Fitting a nanobody to arsenate reductase ArsC

This site on bacterial arsenate reductase ArsC poses a problem of mixed chemistry. Arginines, acidic side chains and small hydrophobic patches lie close together across its loops and helices. A binder has to cover the greasy parts while leaving nearby polar groups with either water or a suitable partner.

The target sequence is: MPSLSDLFKNDTNIPKPIDSKHEKGSLEESIPSSGKKRVLFICTGNSVRSQMAEALLKSLGAEHFEAYSAGITPAGVHRLTKQVMGEIGISMEGHQSQHVNEYADMDFDYVIPLCEVAALSCPDFPGSPHRINWYIDDPIRVFGDDERKLMAFRITRNILKNKIHTFIQENS

The starting binder, a 115-residue nanobody, is: QVQLQESGGGLVQPGGSLRLSCAASGSTFSELDFGWYRQPPGKQREWVATINFFGVTKYADSVKGRFAISRDNAKNTVYLQMNDLKPEDTAVYYCNAADDRKVSWGQGTQVTVSS

The two are predicted to dock like this:
């Protein structure tokens, strides 16, 4: 059975972005020790599902959580993602897509893959984060006209909102 | 089930160029996302570039501006154009193909950048 490490083999030496966890003396080091949990959502494109999950957790769970997202083949935040999140009062401004390896050196408390390839393709993160798989169909591939596609994005958003609500209740 | 075959590797001097190809068969090419990865000698495999099924590209910082990924859906082939090659680009280069459920890997092609 393929494992995350077999697919990427990215143990320690993959070039990585400079992040706040590795910065000397950055102010961000005091926040994780105060009890907030870091959560990474991963889907294939980081355009829809993981972006929605990140934004929902930021909006609903900021008291206890810091939310992040990434993809295996990042493709930018989808315009319909921005639209359906805006319908519930959540702005996607400033959200960007990035490859999961940009976060490989960061400590997470939870890693939540939203598809099978995301689950199989995650790097080995430091600290052995708690892994929770939420396999959710990708609305970007729904066949049909614009209204049917928009409906699929709304359904995905609503599924993720319920999962995020439950996650906050169980893990705060 | 998609099958992938890389080609185009070889020996090149610093500052030179190579174009890698990844030919895909056995599945619907236009529905897949593709990536290039490399494994330098004695190191772990690392991400180089990706192109999704809509044609959106992303690159690792170490290759941005020098490498270009592209796809030709009519030929079922993904390319990696590598310019301004440096000794640290020496690696076995692998392509992969993915959707939500499955990832498939090629066998790799060697690129060596040496004087």
């Amino acid at each position: 059975m393929p494992s995350l490490s077999d697919l990427f083999k990215n143990d320690t030496n993959i070039p990585k972005p400079i992040d706040s966890k590795h910065e000397k003396g950055s102010l961000e080091e005091s926040i994780p020790s105060s009890g907030k949990k870091r959560v990474l959502f991963i889907c294939t494109g980081n355009s829809v599902r993981s972006q929605m999950a990140e934004a929902l957790l930021k909006s609903l769970g900021a008291e206890h959580f810091e939310a992040y997202s990434a993809g295996i083949t990042p493709a930018g935040v989808h315009r319909l993602t921005k639209q359906v999140m805006g319908e519930i009062g959540i702005s996607m401004e400033g959200h960007q897509s990035q490859h999961v390896n940009e976060y490989a050196d960061m400590d997470f408390d939870y890693v939540i893959p939203l598809c099978e390839v995301a689950a199989l393709s995650c790097p080995d993160f430091p600290g052995s984060p708690h892994r929770i798989n939420w396999y959710i169909d990708d609305p970007i591939r729904v066949f049909g006209d614009d209204e049917r596609k928009l409906m699929a994005f709304r359904i995905t958003r609503n599924i993720l909102k319920n999962k995020i609500h439950t996650f906050i209740q169980e893990n705060s | 089930q998609v099958q992938l075959q890389e080609s185009g590797g070889g020996l090149v001097q610093p500052g030179g160029s190579l174009r890698l190809s990844c030919a895909a068969s056995g599945s619907t090419f236009s529905e897949l996302d593709f990536g290039w990865y490399r494994q330098p000698p004695g190191k772990q495999r690392e991400w180089v570039a990706t192109i999704n099924f809509f044609g959106v590209t992303k690159y690792a910082d170490s290759v941005k501006g020098r490498f270009a990924i592209s796809r030709d859906n009519a030929k079922n082939t993904v390319y990696l154009q590598m310019n301004d090659l440096k000794p640290e680009d020496t690696a076995v280069y692998y392509c992969n193909a993915a959707d939500d459920r499955k990832v498939s890997w090629g066998q790799g092609t060697q690129v060596t950048v040496s004087s």

Numbering runs sequentially along each chain, without an antibody scheme. All structures here are modelled, so every effect on binding is a prediction, not a measurement. Each candidate makes one replacement in the parent sequence, meaning the best design up to that point.

1. Q: What does V56I do in the binder's CDR2? A: It is predicted to be harmless, with no real gain. Valine and isoleucine both rest against target A75, although the pose shifts. The extra carbon appears to add little, and the parent sequence stays.

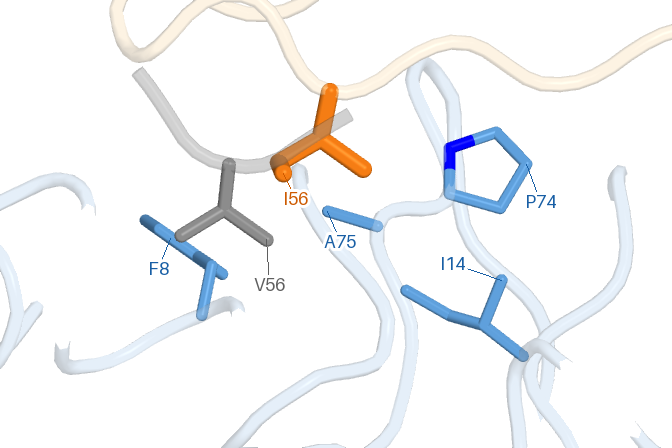
V56I beside target P74 and A75, with the old side chain in gray, the new one in orange and target residues in blue. In every panel, a dashed line is a polar contact in that particular model; the text follows the consensus of the predictions, so the two can differ.

2. Q: How does D99K, a charge reversal in CDR3, fare? A: Predicted affinity falls sharply. The aspartate only grazes target T44 and V117, yet with lysine the model finds no reliable binding pose. Such light contacts do not explain so large a loss. D99 is kept.

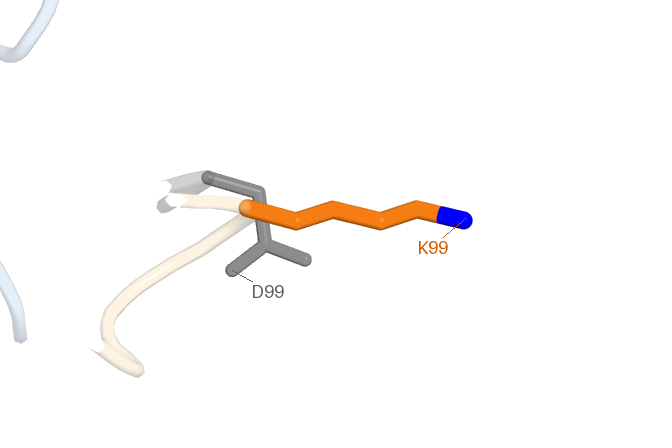
D99K laid onto the parent's pose, with no target residue near enough to draw.

3. Q: What about D100Y, next along CDR3? A: It is predicted to be very harmful and is dropped. The aspartate forms a salt bridge with target R49, hydrogen-bonds to T44, packs against C115 and makes backbone hydrogen bonds with E116 and V117. Tyrosine merely brushes V117. In the shifted pose, binder W47 gains target N101 and E102, but binder E31 and D33 lose their bonds to R141, and F53 leaves I140.

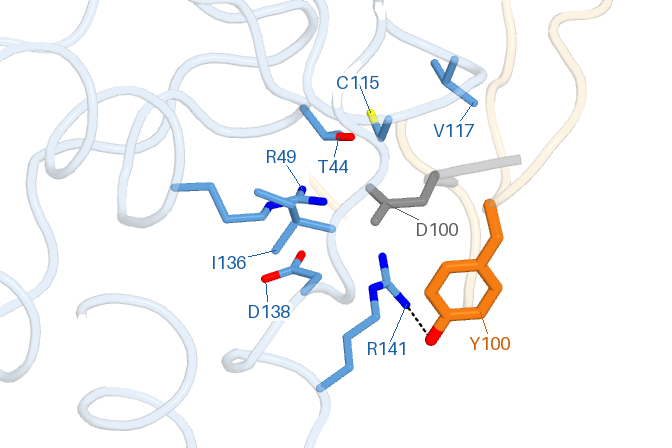
D100Y among target T44, R49, C115, V117 and D138.

4. Q: And D100K? A: This is predicted to diminish binding, though less than tyrosine does. The original aspartate lies near target D138, a like charge that lysine might be expected to suit. Instead, lysine loses the aspartate's bonds and only skims V117 and R141. The binder moves, with its W47 reaching target N101 and its F53 losing I140. D100 stays.

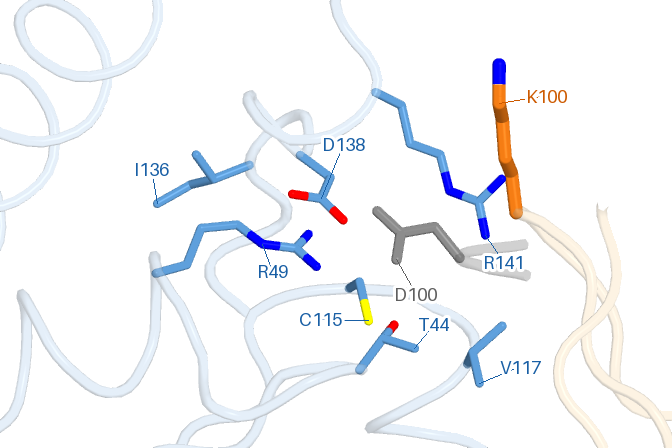
D100K with target R49, V117, D138 and R141.

5. Q: What happens with F53L in CDR2? A: Predicted affinity hardly moves. Phenylalanine lies against target I140 and R141, while leucine, in a shifted pose, keeps only R141. The ring and its I140 contact seem dispensable, but the parent sequence is unchanged.

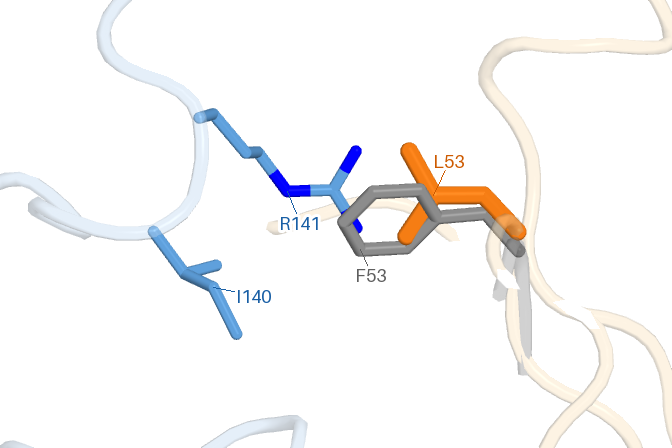
F53L next to target I140 and R141.

6. Q: What follows from D100G, which removes that CDR3 side chain? A: Predicted affinity drops steeply, and no dependable pose emerges. Glycine cannot pair with target R49 and may also loosen the loop. Since it adds no bulk, crowding alone is unlikely to explain the losses at this position. The aspartate is retained.

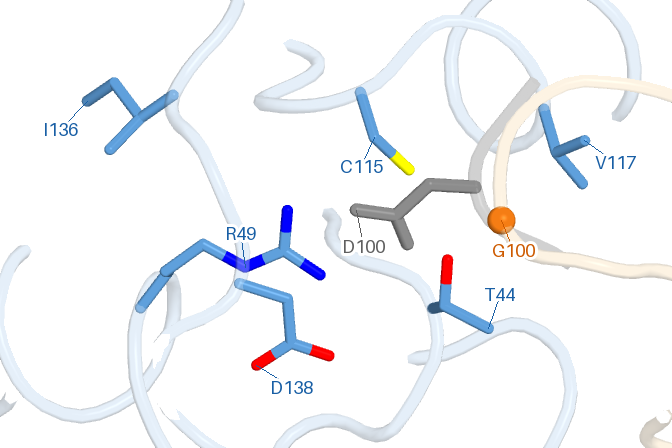
D100G laid onto the parent's pose, near target T44, R49 and C115.

7. Q: How does K58A in CDR2 compare? A: It is predicted to boost binding. Both residues pack against target P74, and the pose adjusts. A methyl group may cover the proline well enough without the cost of confining a long, charged chain, though the contacts alone do not show this. K58A enters the parent sequence.

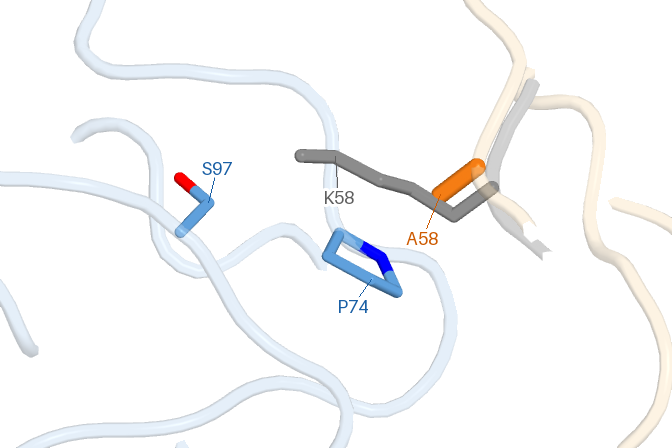
K58A with target P74 and S97.

8. Q: What is the effect of D99A in CDR3? A: It is predicted to be strongly harmful. Alanine still grazes target V117, and binder A98 now packs there. However, as the pose shifts, binder D100 loses its hydrogen bond to T44, its packing on C115 and its backbone bond to E116. Together with the lysine result, this suggests that D99 helps position its neighbour. It stays.

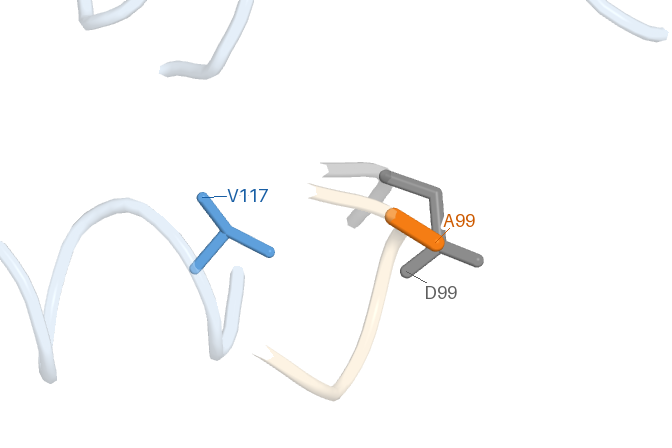
D99A beside target V117.

9. Q: What does F54Y, an added hydroxyl in CDR2, do? A: Predicted affinity rises. Either ring sits against target I140, and the pose shifts. A hydroxyl could suit a partly exposed ring better, but no new hydrogen bond appears, so the cause is uncertain. F54Y joins K58A in the parent sequence.

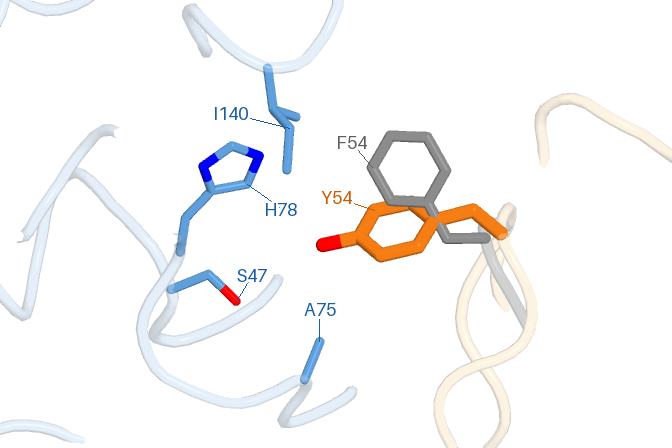
F54Y with target S47, A75, H78 and I140, the parent overlaid on the candidate's pose.

10. Q: How does D33I in CDR1 turn out? A: It is predicted to diminish binding greatly. The aspartate hydrogen-bonds to and packs against target T73 while forming a salt bridge with R141. Isoleucine can supply neither polar interaction, which probably explains why the complex cannot be placed with confidence. D33 remains.

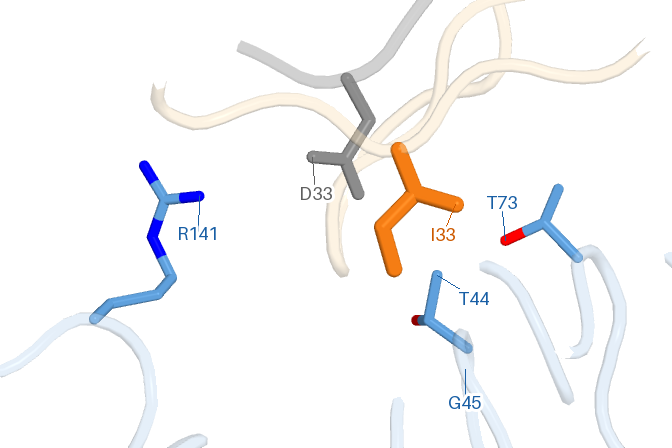
D33I near target T44, G45, T73 and R141.

11. Q: Back in CDR3, what comes of D100I? A: Predicted affinity falls a long way. Isoleucine packs against target R141 in an altered pose, giving up the network around T44, R49 and C115. Aromatic, basic, minimal and aliphatic replacements all fare worse here, pointing to a need for the short acidic side chain. The parent keeps it.

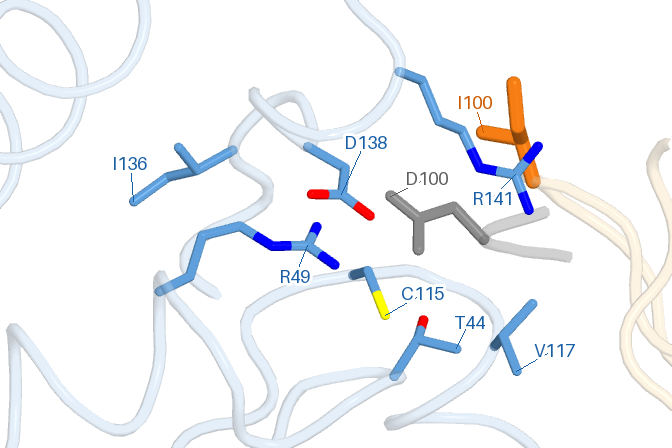
D100I among target T44, R49, C115 and R141.

12. Q: What about E31T in CDR1? A: The replacement is predicted to be neutral. Binder residue 31 hydrogen-bonds to target R141 through its backbone, which threonine does just as glutamate did. That likely accounts for the tolerance, and the parent sequence stands.

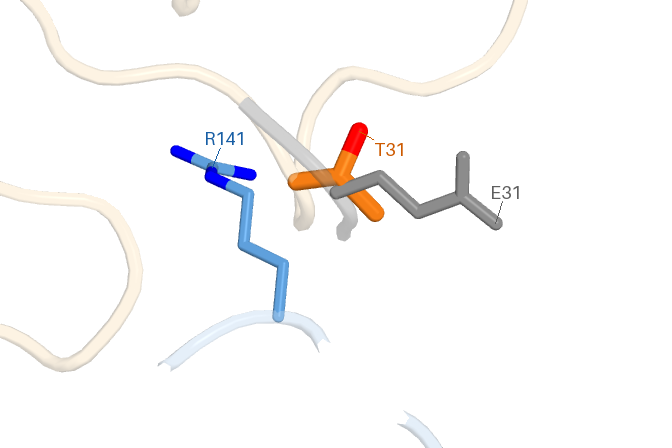
E31T beside target R141.

13. Q: What does A98V do in CDR3? A: It is predicted to be helpful. Alanine scarcely reaches target V117, whereas valine, with a shift in pose, packs against both V117 and I72. Its two extra methyl groups plausibly fill a gap between these hydrophobic residues. A98V is carried forward with K58A and F54Y.

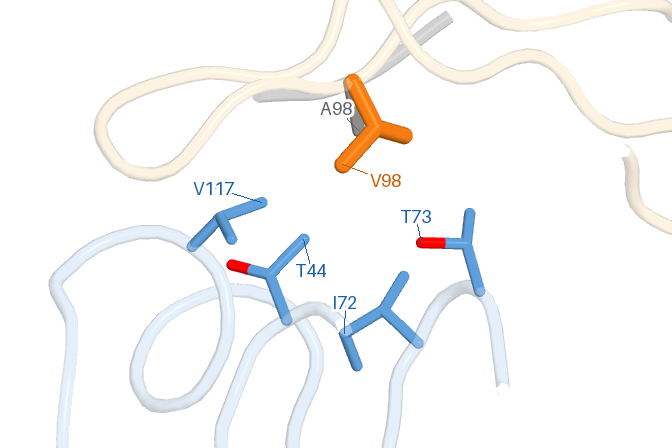
A98V with target T44, I72, T73 and V117.

14. Q: How does N52F in CDR2 fare? A: A large fall in affinity is predicted. Asparagine fits against target A75, but phenylalanine yields no trustworthy pose. The ring may be too big for the space, or the amide may help shape the binder's loop. N52 is kept.

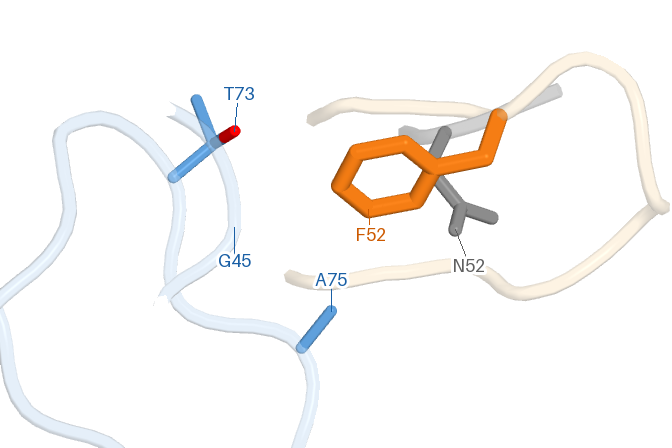
N52F near target G45, T73 and A75.

15. Q: What happens with R101N in CDR3? A: Predicted binding is essentially unchanged. Arginine and asparagine both make only glancing contact with target E116, V117 and L120. The positive charge seems to contribute little despite the nearby glutamate, and the replacement is not adopted.

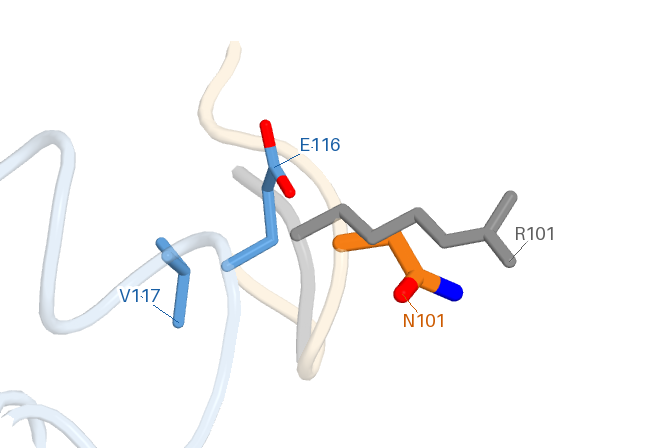
R101N beside target E116 and V117.

16. Q: And E31A in CDR1? A: It is predicted to be harmless. The pose shifts, but the backbone hydrogen bond to target R141 survives. As with threonine, the result suggests that this contact does not depend on the side chain. The parent retains E31.

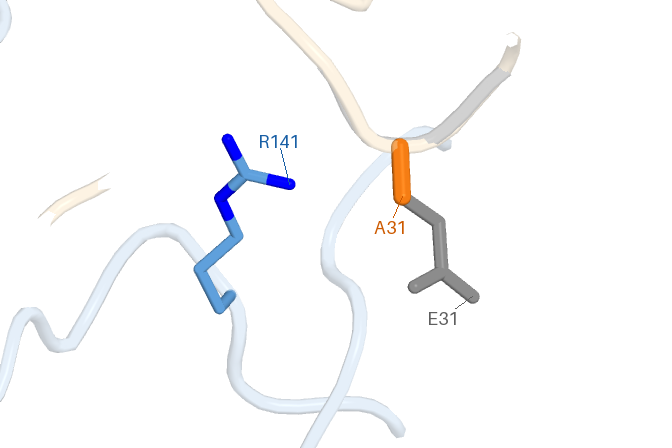
E31A next to target R141, the parent overlaid on the candidate's pose.

The best design overall is F54Y/K58A/A98V. It is predicted to bind far better than the starting nanobody, and its interface is modelled with confidence.

Its sequence is: QVQLQESGGGLVQPGGSLRLSCAASGSTFSELDFGWYRQPPGKQREWVATINFYGVTAYADSVKGRFAISRDNAKNTVYLQMNDLKPEDTAVYYCNAVDDRKVSWGQGTQVTVSS

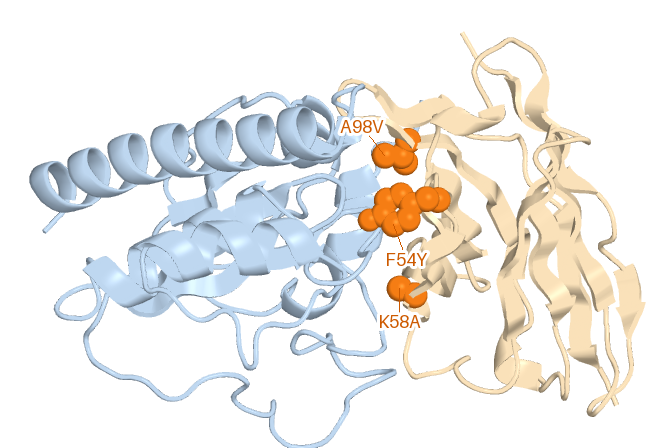
The final complex, with the target in pale blue, the binder in pale orange and the side chains that differ from the start as orange spheres.

What does this target want from a binder? The predictions favor two short acidic anchors: binder D100 facing target R49 and T44, and binder D33 facing R141 and T73. They also favor keeping binder D99, which makes little contact but appears to support D100.

Around these anchors, the models prefer well-fitted packing: valine at binder 98 against target I72 and V117, alanine at 58 against P74, and tyrosine at 54 against I140. In the final model, the binder's framework residues Y37 and W47 also meet target H99, though neither was varied. Binder positions 31, 53, 56 and 101 tolerate the replacements tried, without predicted gain. The changes to avoid, on these predictions, are replacing the aspartate at binder 33, 99 or 100 and putting a bulky ring at 52.